The target is a bacterial 4-vinyl reductase (4VR) domain-containing protein.

Target sequence: MGVETLRLEDIIKQKRPTLGGEVPVPVFRLLRLIGMQKILGESSGPTLYLVGKEIGSSLDVSTVEDFAKFIEDMKIGIPRILKLSGEKIVIRVDECVTCAGLPNIGEMVCHFEGGILAGALEKILKRPTKAVQTKSHAAGFEYCEFDVLLY

Starting binder sequence: NKKKKLAKKLIKKAAETADMVKEMIIEKSKGSGESDEEILERATLAMYMLAENVFLQFGHALN

All structures and mutational effects described here are computed predictions, plausible but unconfirmed by experiment.

The first trial makes Y48L/N53I in the starting design, our initial reference. Both positions lie in the binder's second helix: Tyr48 has no consistent partner, while Asn53 rests against target Phe28, Leu31 and Arg32, hydrogen-bonding to Arg32 and the Phe28 backbone. Predicted affinity hardly moves, and neither mutation is kept. Leu48 stays off the interface, and Ile53 trades the hydrogen bonds for added packing on target Met36 and Phe112, perhaps an even exchange.

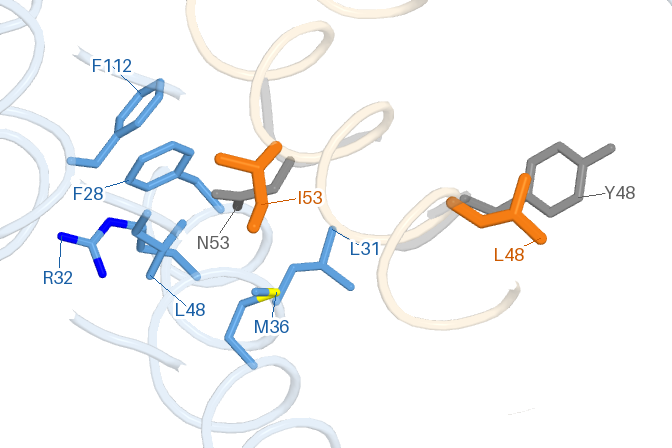
Y48L/N53I with target Phe28, Leu31, Arg32 and Met36; old side chains are gray, new ones orange and target residues blue. Only one of the repeated predictions is pictured each time, with dashes for its possible hydrogen bonds; only those that persist from model to model count as bonds in the text.

Trial 2, Q57P, replaces a second-helix glutamine that touches target Phe28 and Phe112 and hydrogen-bonds to Arg32 and Glu113. Predicted affinity falls sharply, and the mutation is dropped. The binder can no longer be placed reliably, probably because proline both distorts the helix and removes the glutamine's contacts.

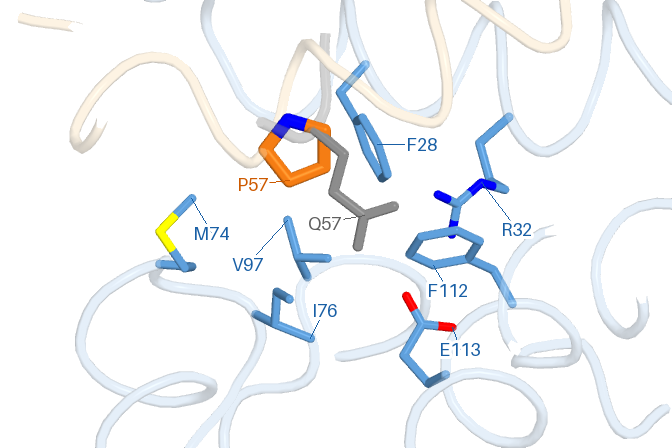
Q57P with target Phe28, Arg32, Phe112 and Glu113.

Trial 3 takes N53I alone, again replacing the asparagine bonded to target Phe28 and Arg32. It is predicted to be neutral, so the reference stands. Ile53 reaches target Met36 and Phe112 as before, and the extra hydrophobic burial seems to just cover the lost polar interactions.

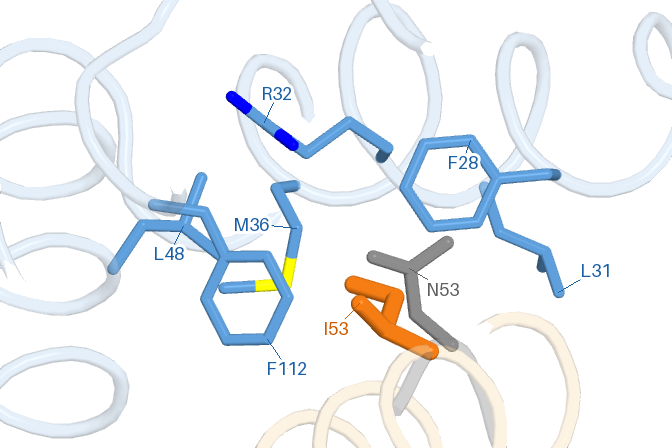
N53I with target Phe28, Leu31, Arg32, Met36 and Phe112.

In trial 4, V54T alters the neighboring valine, which leans on target Phe112. The modelled interface is about as good as before, and valine stays. Threonine has the same branched shape and keeps the contact, which may be why its hydroxyl is tolerated.

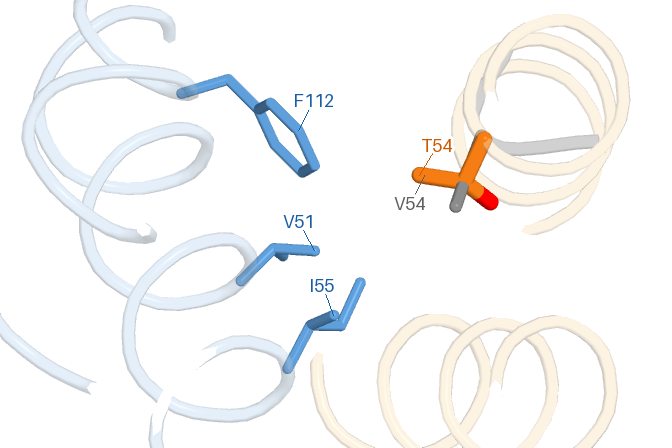
V54T with target Val51, Ile55 and Phe112.

Trial 5, E52R, reverses the charge of a second-helix glutamate lying against target Leu31. This is expected to hurt and is not adopted. There is no dependable pose to inspect, but repulsion from nearby target Arg32 is one possible cause.

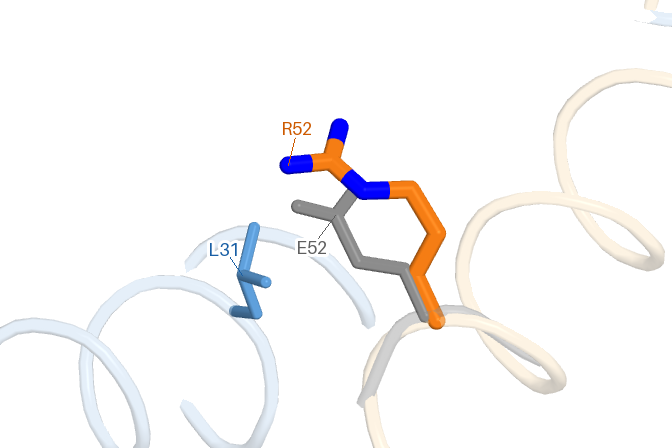
E52R beside target Leu31.

Trial 6 is F55L, at a second-helix ring that meets Leu8 and Ile11 near the target's N-terminus. Predicted affinity holds level, leaving the reference in place. Leu55 only grazes target Ile11 and Ile12, suggesting that the full aromatic contact is dispensable.

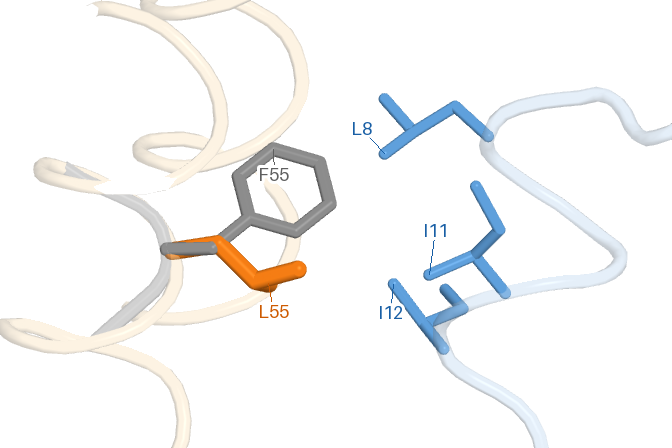
F55L with target Leu8, Ile11 and Ile12.

Trial 7, F55V/L62K, changes that same phenylalanine together with binder Leu62, which sits on target Ile12. The pair is predicted to be deleterious and is discarded. No trustworthy arrangement of the complex emerges. Shrinking one hydrophobic side chain and charging another may uncover the target's N-terminal helix, although the two effects cannot be separated.

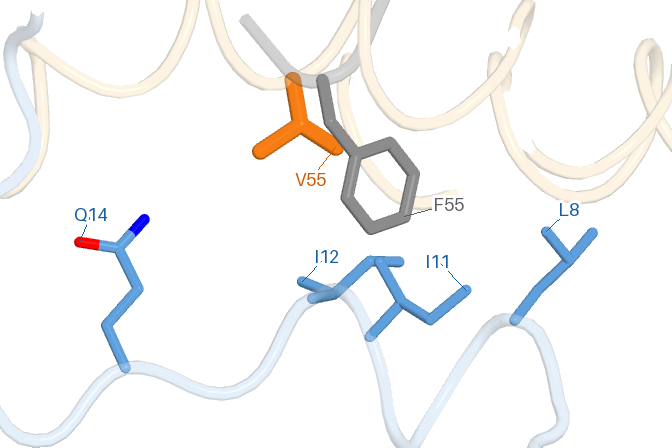
F55V with target Leu8, Ile11, Ile12 and Gln14.

Trial 8, N53I/F55Y, revisits the asparagine bonded to target Phe28 and Arg32 and the ring on target Leu8 and Ile11. No appreciable change in affinity is predicted, and neither mutation goes forward. Ile53 adds target Met36 in place of its hydrogen bonds, while Tyr55 shifts to target Ile12 and hydrogen-bonds to Gln14. Each appears to swap one set of interactions for another.

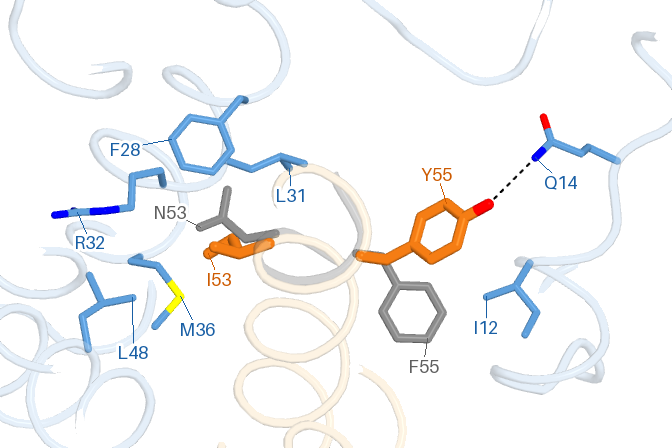
N53I/F55Y with target Ile12, Gln14, Phe28, Arg32 and Met36.

Trial 9 makes A14G/Y48L. Ala14, in the binder's first helix, only brushes target Ile55, and Tyr48 has no lasting contact. Predicted affinity rises markedly, and this variant becomes the reference. Neither new residue gains a contact, but binder Leu10 now reaches target Ile55, Leu6 meets target Met74, and Lys3 hydrogen-bonds to the backbone of target Asp73. Losing the methyl group may let the first helix settle differently. Y48L made no evident difference alongside N53I, but A14G is not tested alone, so the credit belongs to the pair.

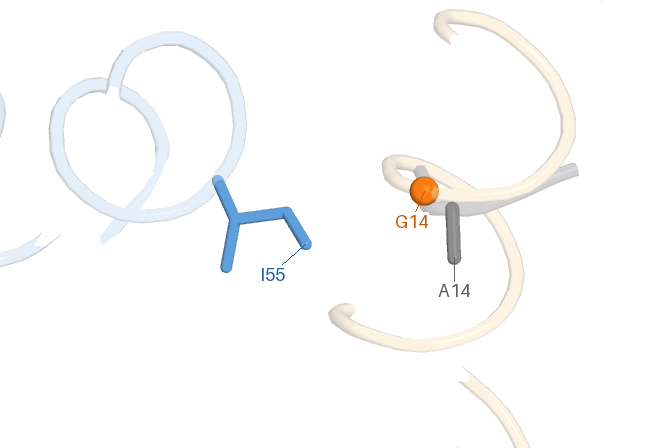
A14G beside target Ile55.

Trial 10, K13R/Q57M, involves both helices. Lys13 lies along target Glu54, Ile55 and Ser58, forming a salt bridge with the glutamate; Gln57 touches target Phe28 and Phe112 and hydrogen-bonds to Arg32. The combination is predicted to be neutral and is set aside. Arg13 preserves the salt bridge, and Met57 extends to target Ile76, Glu113 and Ile116, where additional packing may compensate for the missing hydrogen bond.

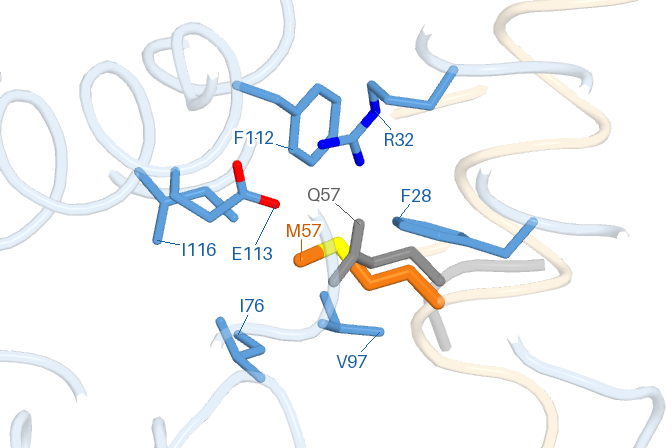
Q57M with target Phe28, Arg32, Ile76, Phe112 and Ile116.

In trial 11, V21S replaces the first-helix valine resting on target Thr47. The modelled interface deteriorates severely, so valine is retained. The variant has no well-defined docking position. Serine is smaller and polar, and probably removes hydrophobic support from this end of the helix.

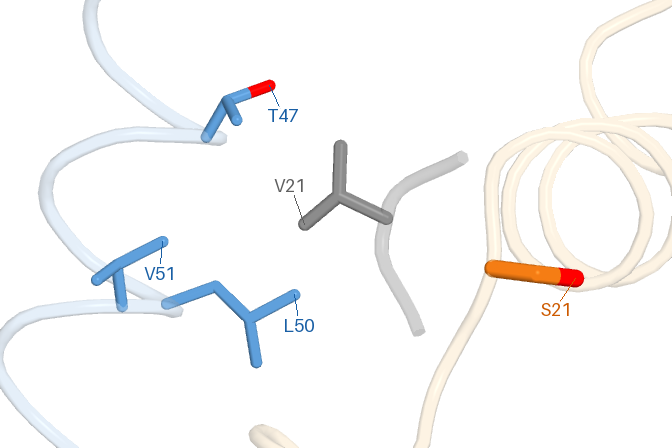
V21S, superimposed on the reference pose, with target Thr47, Leu50 and Val51.

Trial 12, F58V, concerns a second-helix ring nestled among target Ile55, Phe70, Met74 and Phe112. Predicted affinity decreases steeply, and the reference is unchanged. The new contacts cannot be assigned with confidence, but valine is presumably much too short to fill this hydrophobic pocket.

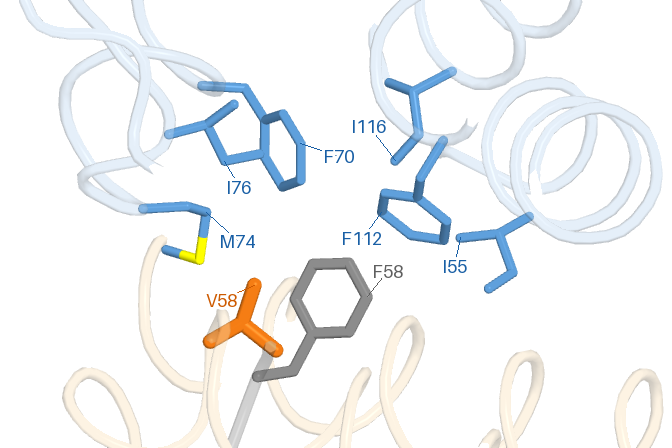
F58V with target Ile55, Phe70, Met74 and Phe112.

Trial 13 returns with K13F to the lysine paired with target Glu54. The mutation is expected to hurt badly and is rejected. Phe13 still touches target Glu54, Ile55 and Ser58, but the salt bridge is gone, as is the hydrogen bond from binder Lys9 to the backbone of target Ser58. Since arginine was tolerated in trial 10, positive charge is probably what matters here.

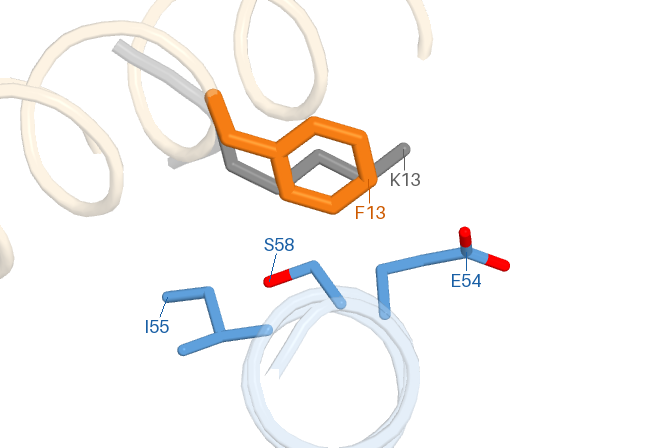
K13F with target Glu54, Ile55 and Ser58.

Trial 14 is E52K/L62F. In the current reference, Glu52 only skims target Leu31, and Leu62 makes glancing contact with target Ile12 and Gln14. Predicted affinity falls, and both mutations are left behind. Lys52 packs against target Leu31, while Phe62 covers target Ile12 and bonds through its backbone to Gln14. These closer contacts do not explain the loss, though binder Ala61 does leave target Met74. The echo of E52R casts suspicion on the charge reversal without isolating it.

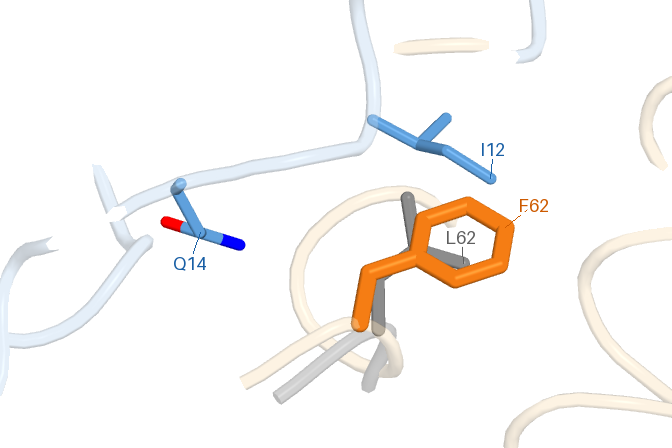
L62F with target Ile12 and Gln14.

Trial 15 applies N53I to the A14G/Y48L background, where Asn53 touches target Leu31 and Arg32 and hydrogen-bonds only to the latter. The modelled interface improves, and Ile53 joins the reference. It packs against target Phe28, Leu31, Arg32, Met36 and Phe112, just as it did in the neutral trial 3. The difference may lie in what it replaces: this asparagine has already lost its hold on target Phe28, so the same hydrophobic packing costs less.

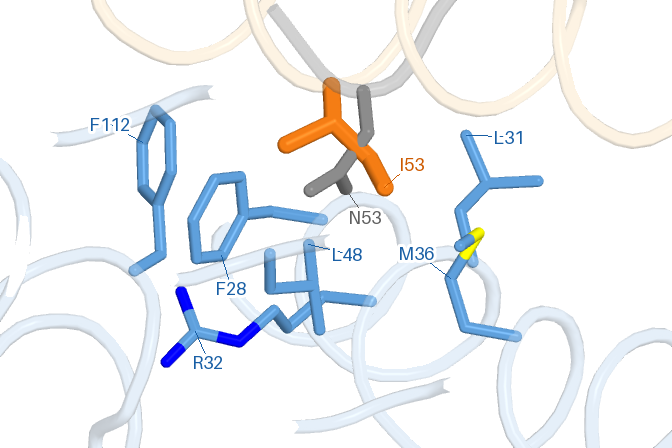
N53I among target Phe28, Leu31, Arg32, Met36 and Phe112.

Trial 16 makes K9A/M24Q in the first helix. Lys9 forms a salt bridge with target Asp60 and a hydrogen bond to the Ser58 backbone, and Met24 lies on target Leu50. Predicted affinity is essentially unchanged, and the pair is not kept. Ala9 loses those interactions and Gln24 scarcely reaches target Leu50, so these contacts seem to contribute little, perhaps because they are exposed to solvent.

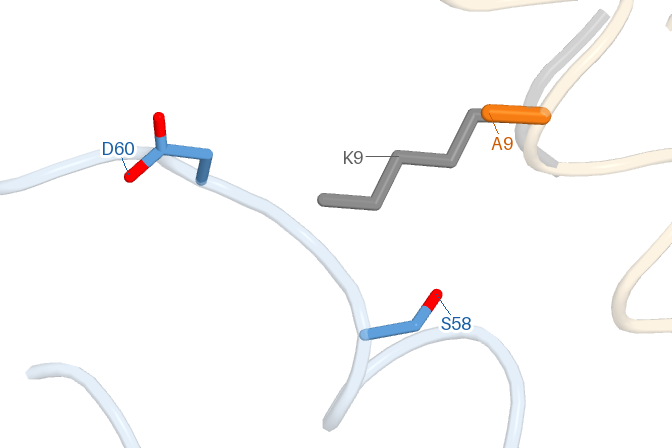
K9A with target Ser58 and Asp60.

In trial 17, A51K replaces a second-helix alanine with no persistent target contact. Predicted affinity increases, and the mutation is carried into the reference. Lys51 finds no steady partner on the target either, so the contacts offer no explanation. An effect on the binder's own helices or on longer-range electrostatics is conceivable.

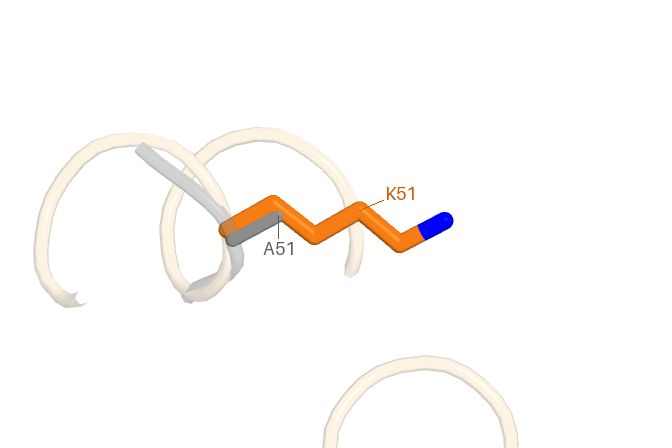
A51K, with no target residue near enough to be drawn.

Trial 18, M49I, changes a second-helix methionine spanning target Leu31, Gly35, Met36 and Ile39. It is expected neither to help nor to hurt, and methionine remains. Isoleucine touches the same residues, suggesting that this patch accepts more than one hydrophobic shape.

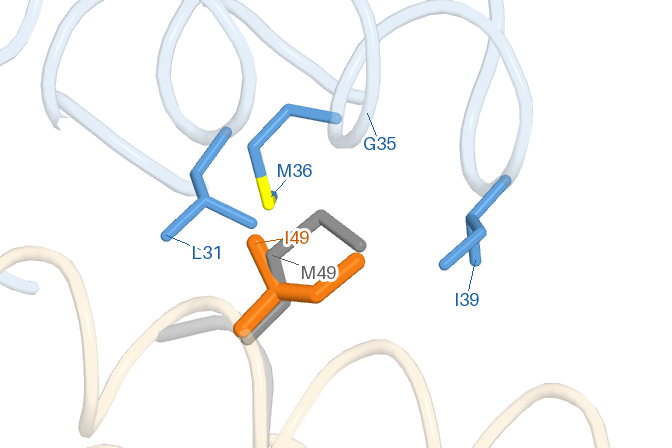
M49I with target Leu31, Gly35, Met36 and Ile39.

Trial 19, F58Y, adds a hydroxyl to the ring that now contacts target Ile55, Phe70 and Met74. It is predicted to be deleterious, so phenylalanine stays. Tyr58 keeps the same neighbors, and the likely cost is burying a polar group in a tight, nonpolar space. Together with F58V, this suggests a pocket selective for both size and polarity.

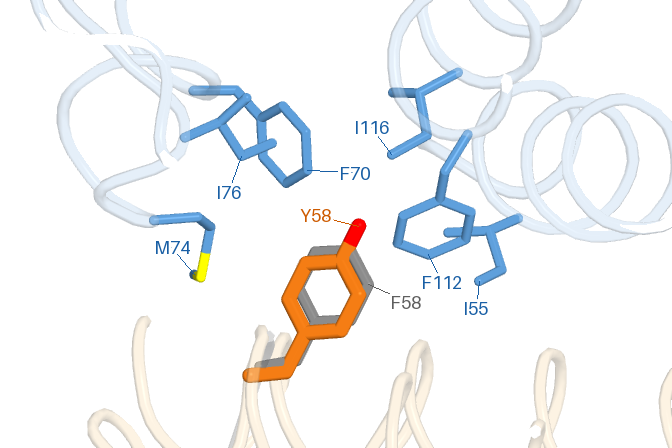
F58Y with target Ile55, Phe70, Met74, Ile76 and Phe112.

The best design overall is the reference from trial 17, carrying A14G/Y48L/A51K/N53I. Its interface is confidently modelled, and its predicted affinity is far above that of the start.

Final binder sequence: NKKKKLAKKLIKKGAETADMVKEMIIEKSKGSGESDEEILERATLAMLMLKEIVFLQFGHALN

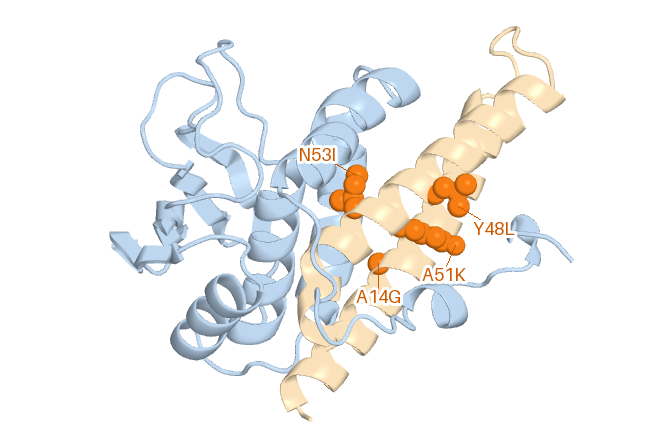
The final complex, with the target pale blue, the binder pale orange and side chains that differ from the start as orange spheres.

Against this target, the predictions favor two helices presenting a largely hydrophobic face. On the binder's second helix, position 58 prefers phenylalanine for the pocket at target Ile55, Phe70 and Met74. Position 53 favors isoleucine against target Phe28, Met36 and Phe112, though the advantage appears only once A14G/Y48L is present. On the first helix, position 13 calls for a positive side chain opposite target Glu54, and position 21 for a nonpolar one such as valine against target Thr47. Gly14 with Leu48, and also Lys51, are favored despite making little or no direct contact.

There is more latitude at binder positions 49, 54 and 55, where conservative replacements are predicted to be neutral, and at 9 and 24. The predictions argue against proline at 57, a small or hydroxyl-bearing side chain at 58, serine at 21 and an aromatic ring in place of the charge at 13. They also disfavor valine at 55 combined with lysine at 62, and probably any positive charge at 52.